# An antibody Fv against a bacterial GIY-YIG protein, swap by swap

A leucine at the end of a helix sits in the middle of this site, touched by both antibody chains. It belongs to our target, a bacterial GIY-YIG domain-containing protein, and is flanked by an aromatic-rich strand and scattered charges. All structures and binding effects here are computed, not measured, and may be mistaken.

Target: MKEPAIYILTNPSHSTLYIGVTSNLAQRIDQHKKKLCNGFSRKYNCTKLVYFESFETMYEAICREKQLKSGSRKKKIQLIEGLNPNWDDLSTLSLS

Starting Fv: VH: QVQLQESGPGLVKPSETLSLTCTVSGFSVYFYYLHWVRQAPGKGLEWLGVIAFFGRTKYNTPFTSRLTISVDTSKNQFSLKLSSVTAADTAVYYCAREQTDAFDHWGQGTLVTVSS VL: EIVLTQSPDFQSVTPKEKVTITCRASQSVGDDLHWYQQKPDQSPKLLIKHASTLQSGIPSRFSGSGSGTDFTLTINSLEAEDAATYYCQQSYSYPLTFGQGTKLEIK

Antibody residues are marked HC (heavy chain) or LC (light chain), and unmarked residues are the target's. Numbering runs sequentially along each chain, following no antibody scheme. The starting Fv is our first lead.

## Design 1

We put leucine in place of HC Phe53, a CDR-H2 residue resting against target Phe52 and Leu90. Set against the current lead, the variant's predicted binding is far inferior. No reliable complex emerges, so there are no new contacts to explain the drop.

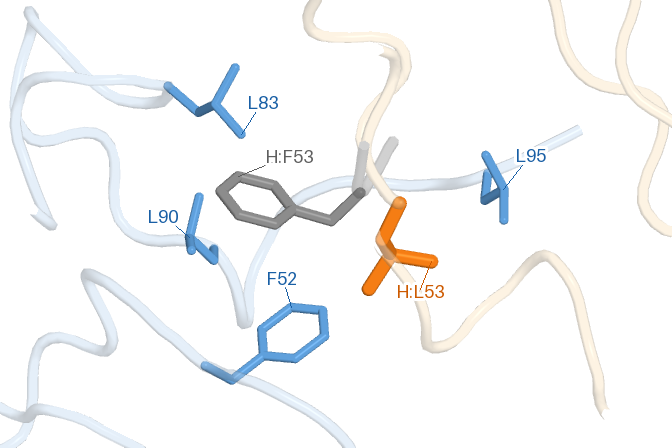
Leucine (orange, new) in place of HC Phe53 (gray, old), with target Phe52, Leu83 and Leu90 in blue. Only one of the repeated predictions is pictured each time, with dashes for its possible hydrogen bonds; the text counts only contacts that most of the models share.

## Design 2

Aspartate goes in place of HC Tyr32, and histidine in place of HC Gln99. The tyrosine lies against Ser54 and Phe55 and hydrogen-bonds to the backbone of Phe55 and Glu56; the glutamine also touches Phe55. The pair is predicted to make the Fv a much less potent binder. Its placement is uncertain. A carboxylate near Glu56 could be unwelcome, but the two swaps cannot be separated.

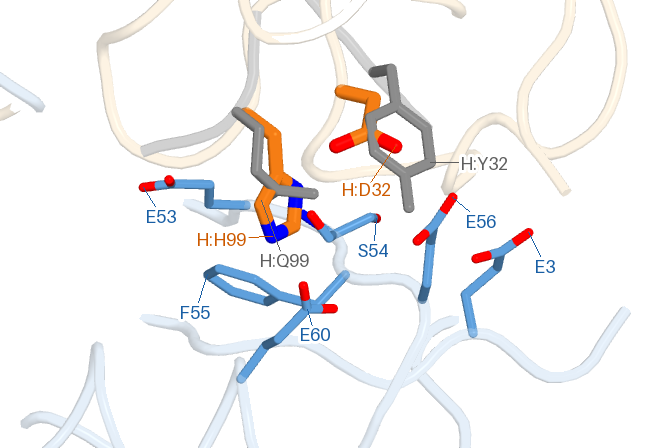
HC Asp32 and HC His99 overlaid on the lead's pose, near target Ser54, Phe55 and Glu56.

## Design 3

Here we have leucine in place of HC Tyr33 and tryptophan in place of HC Arg56. The tyrosine contacts Tyr51 and Leu83 and hydrogen-bonds to the Phe52 backbone. The arginine pairs with Asp88 and hydrogen-bonds to Asn84 and the Leu83 backbone. Grafting both onto the current lead greatly loosens its modelled grip. No convincing pose results, perhaps because neither newcomer can reproduce those polar bonds.

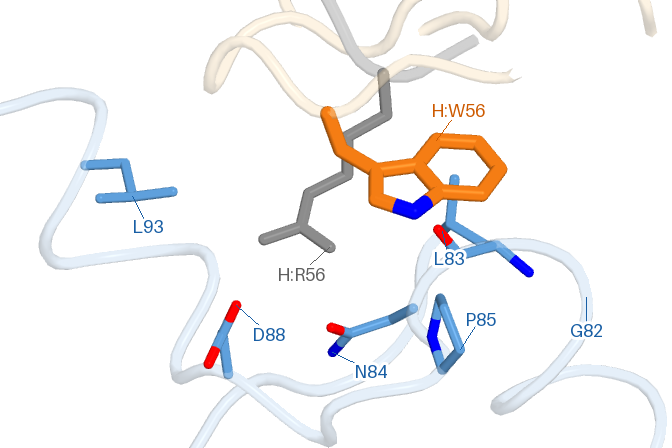
Tryptophan in place of HC Arg56, with target Leu83, Asn84 and Asp88.

## Design 4

Two bases trade positions: lysine in place of HC Arg56, the partner of Asp88, and arginine in place of HC Lys58, which only grazes Gly82 and Leu83. Computed binding is superior, and this becomes the current lead.

HC Lys56 keeps the salt bridge and lies along Asn84 and Leu90, while HC Arg58 hydrogen-bonds to the Gly82 backbone. HC Phe53 gains Tyr51, Leu83 and Asn84, although HC Tyr32 releases Phe55 and HC Asp101 releases Lys75. A closer fit around the helix end may be responsible, with neither swap creditable alone.

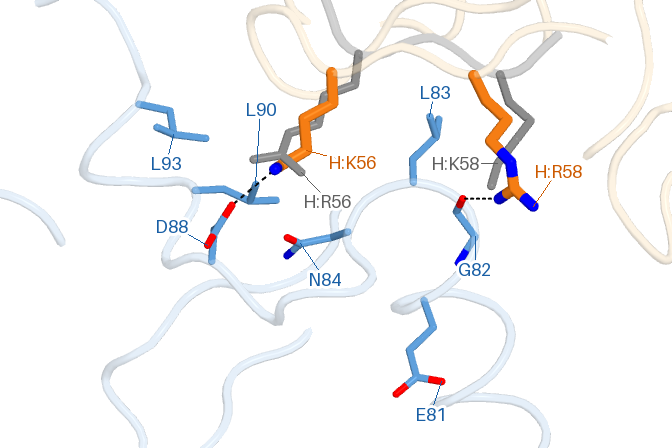
The swaps to HC Lys56 and HC Arg58, with target Gly82, Asn84, Asp88 and Leu90.

## Design 5

Next come glutamate in place of HC Phe31 and isoleucine in place of HC Val50. The phenylalanine touches Glu3, Leu25 and Ala26, its backbone bonding to Ser54; the valine touches Leu83. Together they are expected to render the Fv far less potent. The complex is poorly defined, but putting an acid beside Glu3 and a hydrophobic patch is a plausible cost.

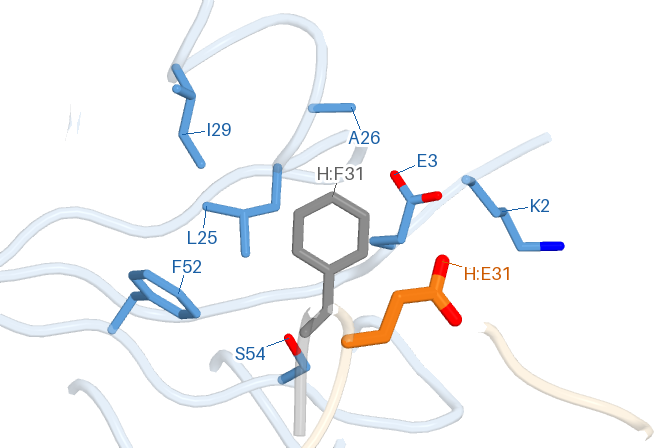
Glutamate in place of HC Phe31, overlaid on the lead's pose beside target Glu3, Leu25 and Ala26.

## Design 6

Glycine goes in place of HC Ala52, which brushes Leu83, and glutamate in place of HC Asp101, which pairs with Arg64 but sits near the like-charged Glu53. These swaps improve the predicted grip, and both are carried forward.

HC Gly52 remains marginal to the interface. HC Glu101 bridges to both Arg64 and Lys75 and reaches Leu79, while HC Tyr33 gains Glu53. The extra methylene probably positions the charge better, though glycine may also help by freeing its loop.

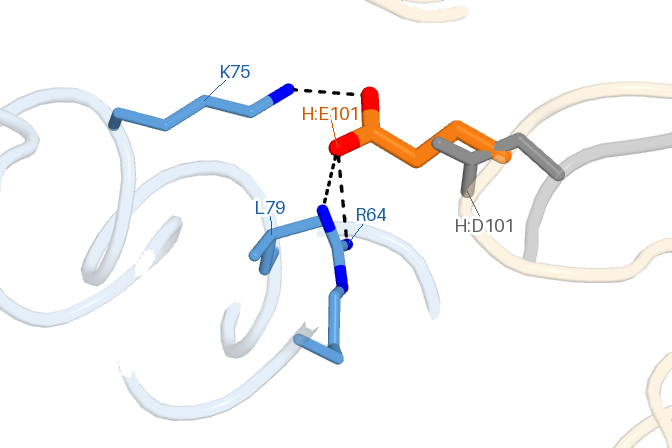
Glutamate in place of HC Asp101, with target Arg64, Lys75 and Leu79.

## Design 7

We try leucine in place of HC Tyr30, which touches Leu95, and arginine in place of HC Lys56, which contacts Leu83 and pairs with Asp88. Modelled binding is indistinguishable from that of the current lead, which stays. The leucine still meets Leu95, and the arginine keeps both contacts while adding hydrogen bonds to Asn84 and the Leu83 backbone. Either base seems to serve.

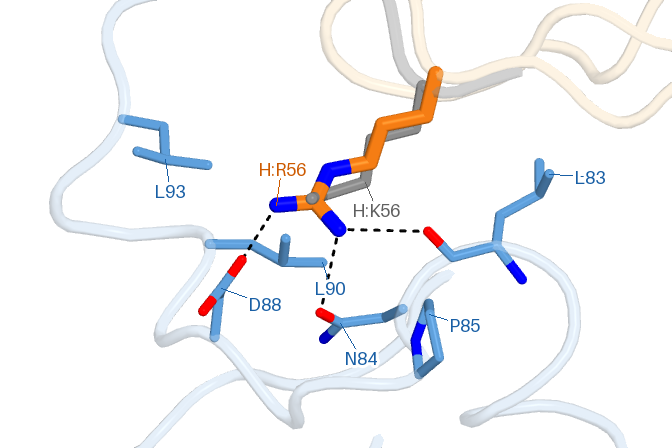
Arginine in place of HC Lys56, with target Leu83, Asn84 and Asp88.

## Design 8

This has lysine in place of HC Arg58, the hydrogen-bond donor to the Gly82 backbone. The Fv is predicted to be about equally potent, so the lead keeps its arginine. Lysine merely skims Gly82 and Leu83, suggesting that the bond contributes little here.

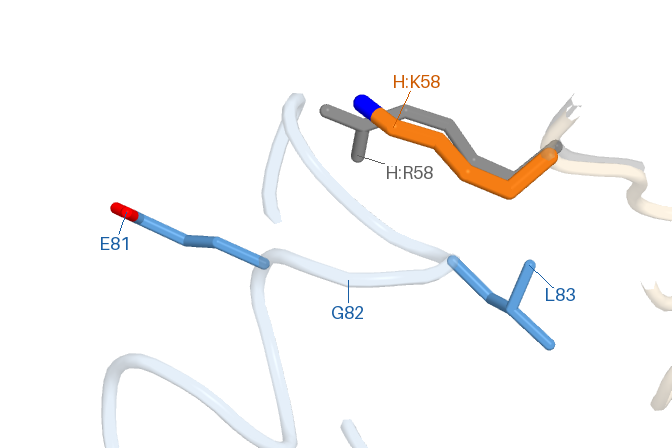
Lysine in place of HC Arg58, with target Glu81, Gly82 and Leu83.

## Design 9

Aspartate goes in place of HC Phe31, now touching Glu3 and backbone-bonded to Ser54, and proline in place of HC Val50, now scarcely reaching Leu83. The computed grip loosens sharply, with no dependable pose. Repulsion from Glu3 could contribute, as could proline distorting the antibody strand.

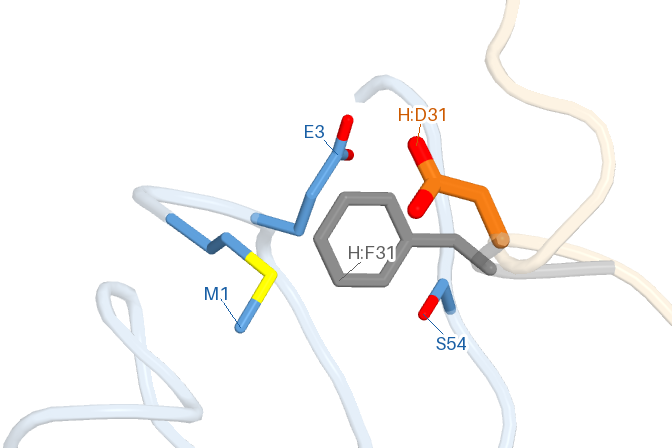
Aspartate in place of HC Phe31, overlaid on the lead's pose near target Met1, Glu3 and Ser54.

## Design 10

We put histidine in place of HC Tyr32, which rests on Ser54, and tyrosine in place of HC Thr100, which rests on Arg64. Predicted binding matches the current lead's, and neither swap is kept. Histidine retains Ser54, tyrosine spans Arg64 and Gln67, and HC Gln99 gains a hydrogen bond to Glu56, all without evident net benefit.

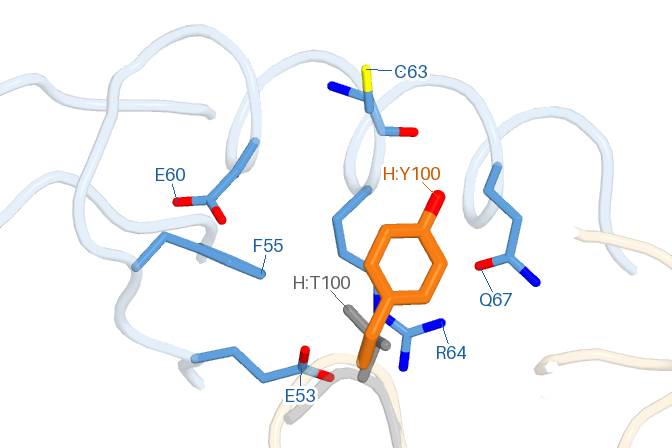
Tyrosine in place of HC Thr100, with target Arg64 and Gln67.

## Design 11

Valine goes in place of HC Phe31, neighbour to Glu3 and Ser54, and aspartate in place of HC Glu101, which engages Arg64, Lys75 and Leu79. The pair is expected to leave the Fv much less potent.

Valine keeps the backbone bond and touches Phe52 and Ser54. Aspartate holds both salt bridges but no longer nestles against Arg64 and Leu79. Smaller side chains may bury less surface, though the contacts hardly explain so large a fall.

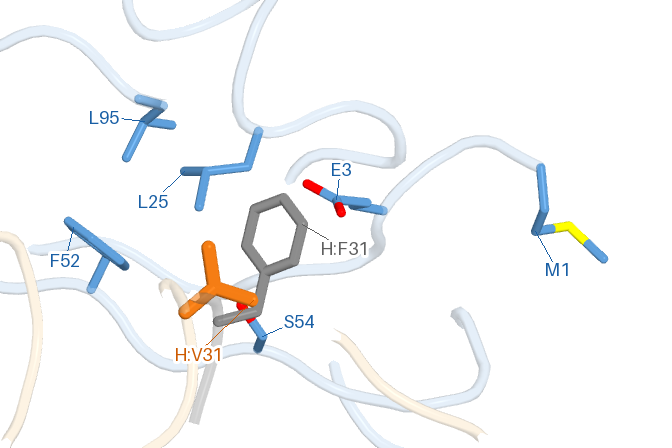
Valine in place of HC Phe31, with target Glu3, Phe52 and Ser54.

## Design 12

We put leucine in place of HC Phe53, whose ring now contacts only Phe52. Grafted onto the current lead, it improves the modelled grip and is carried forward.

The leucine fits among Phe52, Leu83 and Leu90, while HC Phe54 gains Ile29 and LC Tyr94 gains Leu83. The same swap fared badly in design 1, so background matters. Perhaps the intervening changes, including the adjacent HC Gly52, let the loop seat a branched side chain.

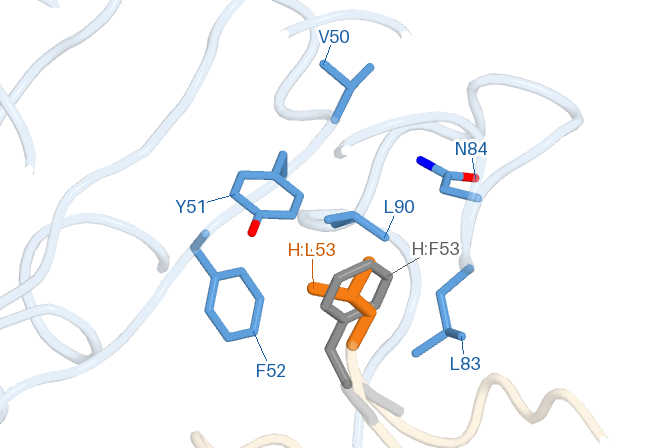
Leucine in place of HC Phe53, with target Phe52, Leu83 and Leu90.

## Design 13

Here we have valine in place of HC Lys56 and serine in place of LC His50. The lysine pairs with Asp88 and lies along Leu83, Asn84 and Leu90; the histidine grazes Arg64 and Gln67. Against the current lead, computed binding is far inferior. Serine hydrogen-bonds to Gln67, but valine reaches only Leu83, and HC Tyr33 and HC Leu53 lose some packing. The missing salt bridge is a likely contributor.

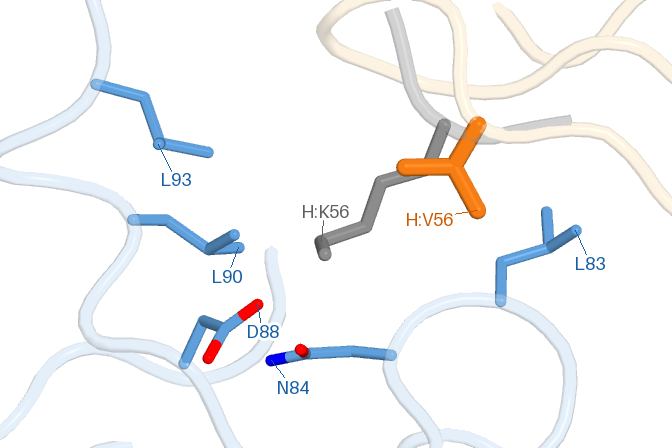
Valine in place of HC Lys56, with target Leu83, Asp88 and Leu90.

## Design 14

The sole swap is threonine in place of HC Lys56, with its Asp88 salt bridge and surrounding contacts. It is predicted to render the Fv less potent. Threonine just brushes Leu83, which suggests that this position needs length, positive charge or both.

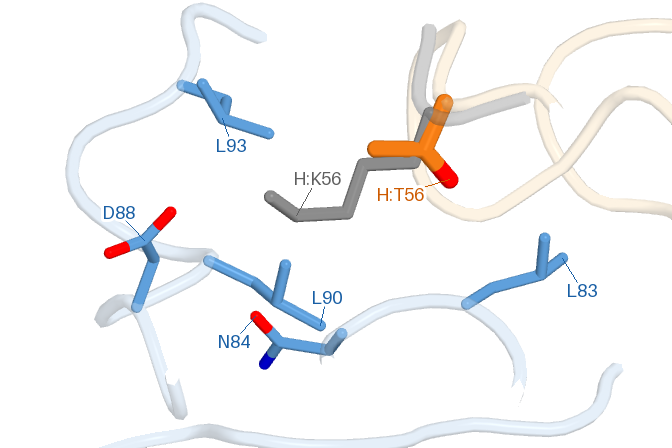
Threonine in place of HC Lys56, with target Leu83, Asn84 and Asp88.

## Design 15

Phenylalanine goes in place of HC Thr100, which leans on Arg64. The expected grip is essentially unchanged, and threonine stays. The ring touches Phe55 and Cys63 as well as Arg64, but extra bulk here apparently buys little.

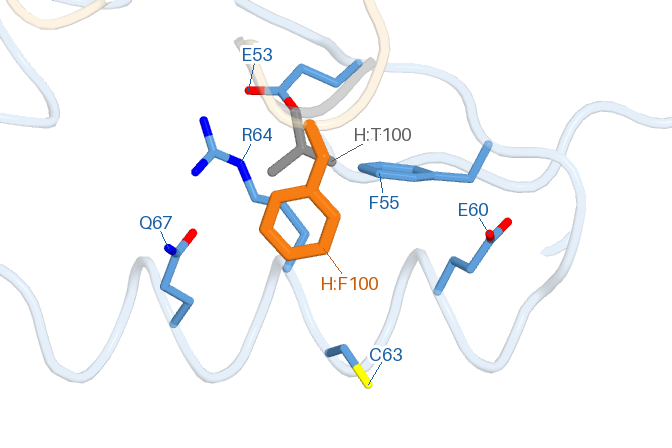
Phenylalanine in place of HC Thr100, with target Phe55, Cys63 and Arg64.

## What this target wants

Design 12 is the best overall, with predicted binding far better than the starting Fv's. It carries HC Gly52, HC Leu53, HC Lys56, HC Arg58 and HC Glu101.

Its sequence: VH: QVQLQESGPGLVKPSETLSLTCTVSGFSVYFYYLHWVRQAPGKGLEWLGVIGLFGKTRYNTPFTSRLTISVDTSKNQFSLKLSSVTAADTAVYYCAREQTEAFDHWGQGTLVTVSS VL: EIVLTQSPDFQSVTPKEKVTITCRASQSVGDDLHWYQQKPDQSPKLLIKHASTLQSGIPSRFSGSGSGTDFTLTINSLEAEDAATYYCQQSYSYPLTFGQGTKLEIK

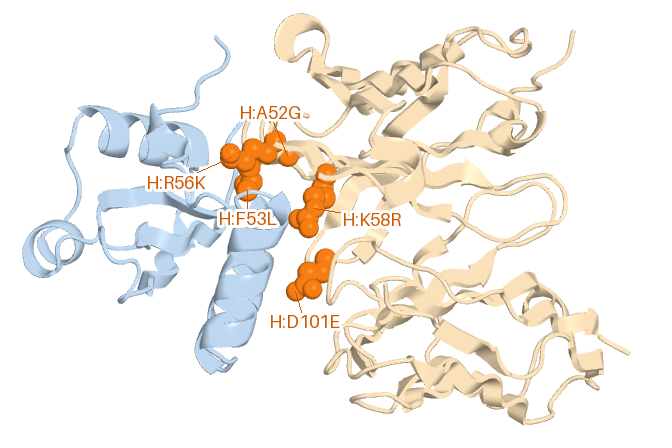
The final complex, with the target pale blue, the Fv pale orange and side chains differing from the start as orange spheres.

The predictions favor hydrophobic cover over target Phe52, Leu83 and Leu90, supplied by HC Tyr33, HC Phe54, LC Tyr94 and, given suitable surroundings, HC Leu53. Around that core they favor long, complementary charges: lysine or arginine at HC 56 for Asp88, and glutamate at HC 101 for Arg64 and Lys75, although the glutamate is never tested alone. HC 30, HC 58 and HC 100 appear tolerant of the swaps tried.

They disfavor short, neutral side chains at HC 56. On the weaker evidence of paired swaps, they also favor keeping HC Phe31 and avoiding acids at HC 31 and HC 32, which lie near the target's Glu3 and Glu56.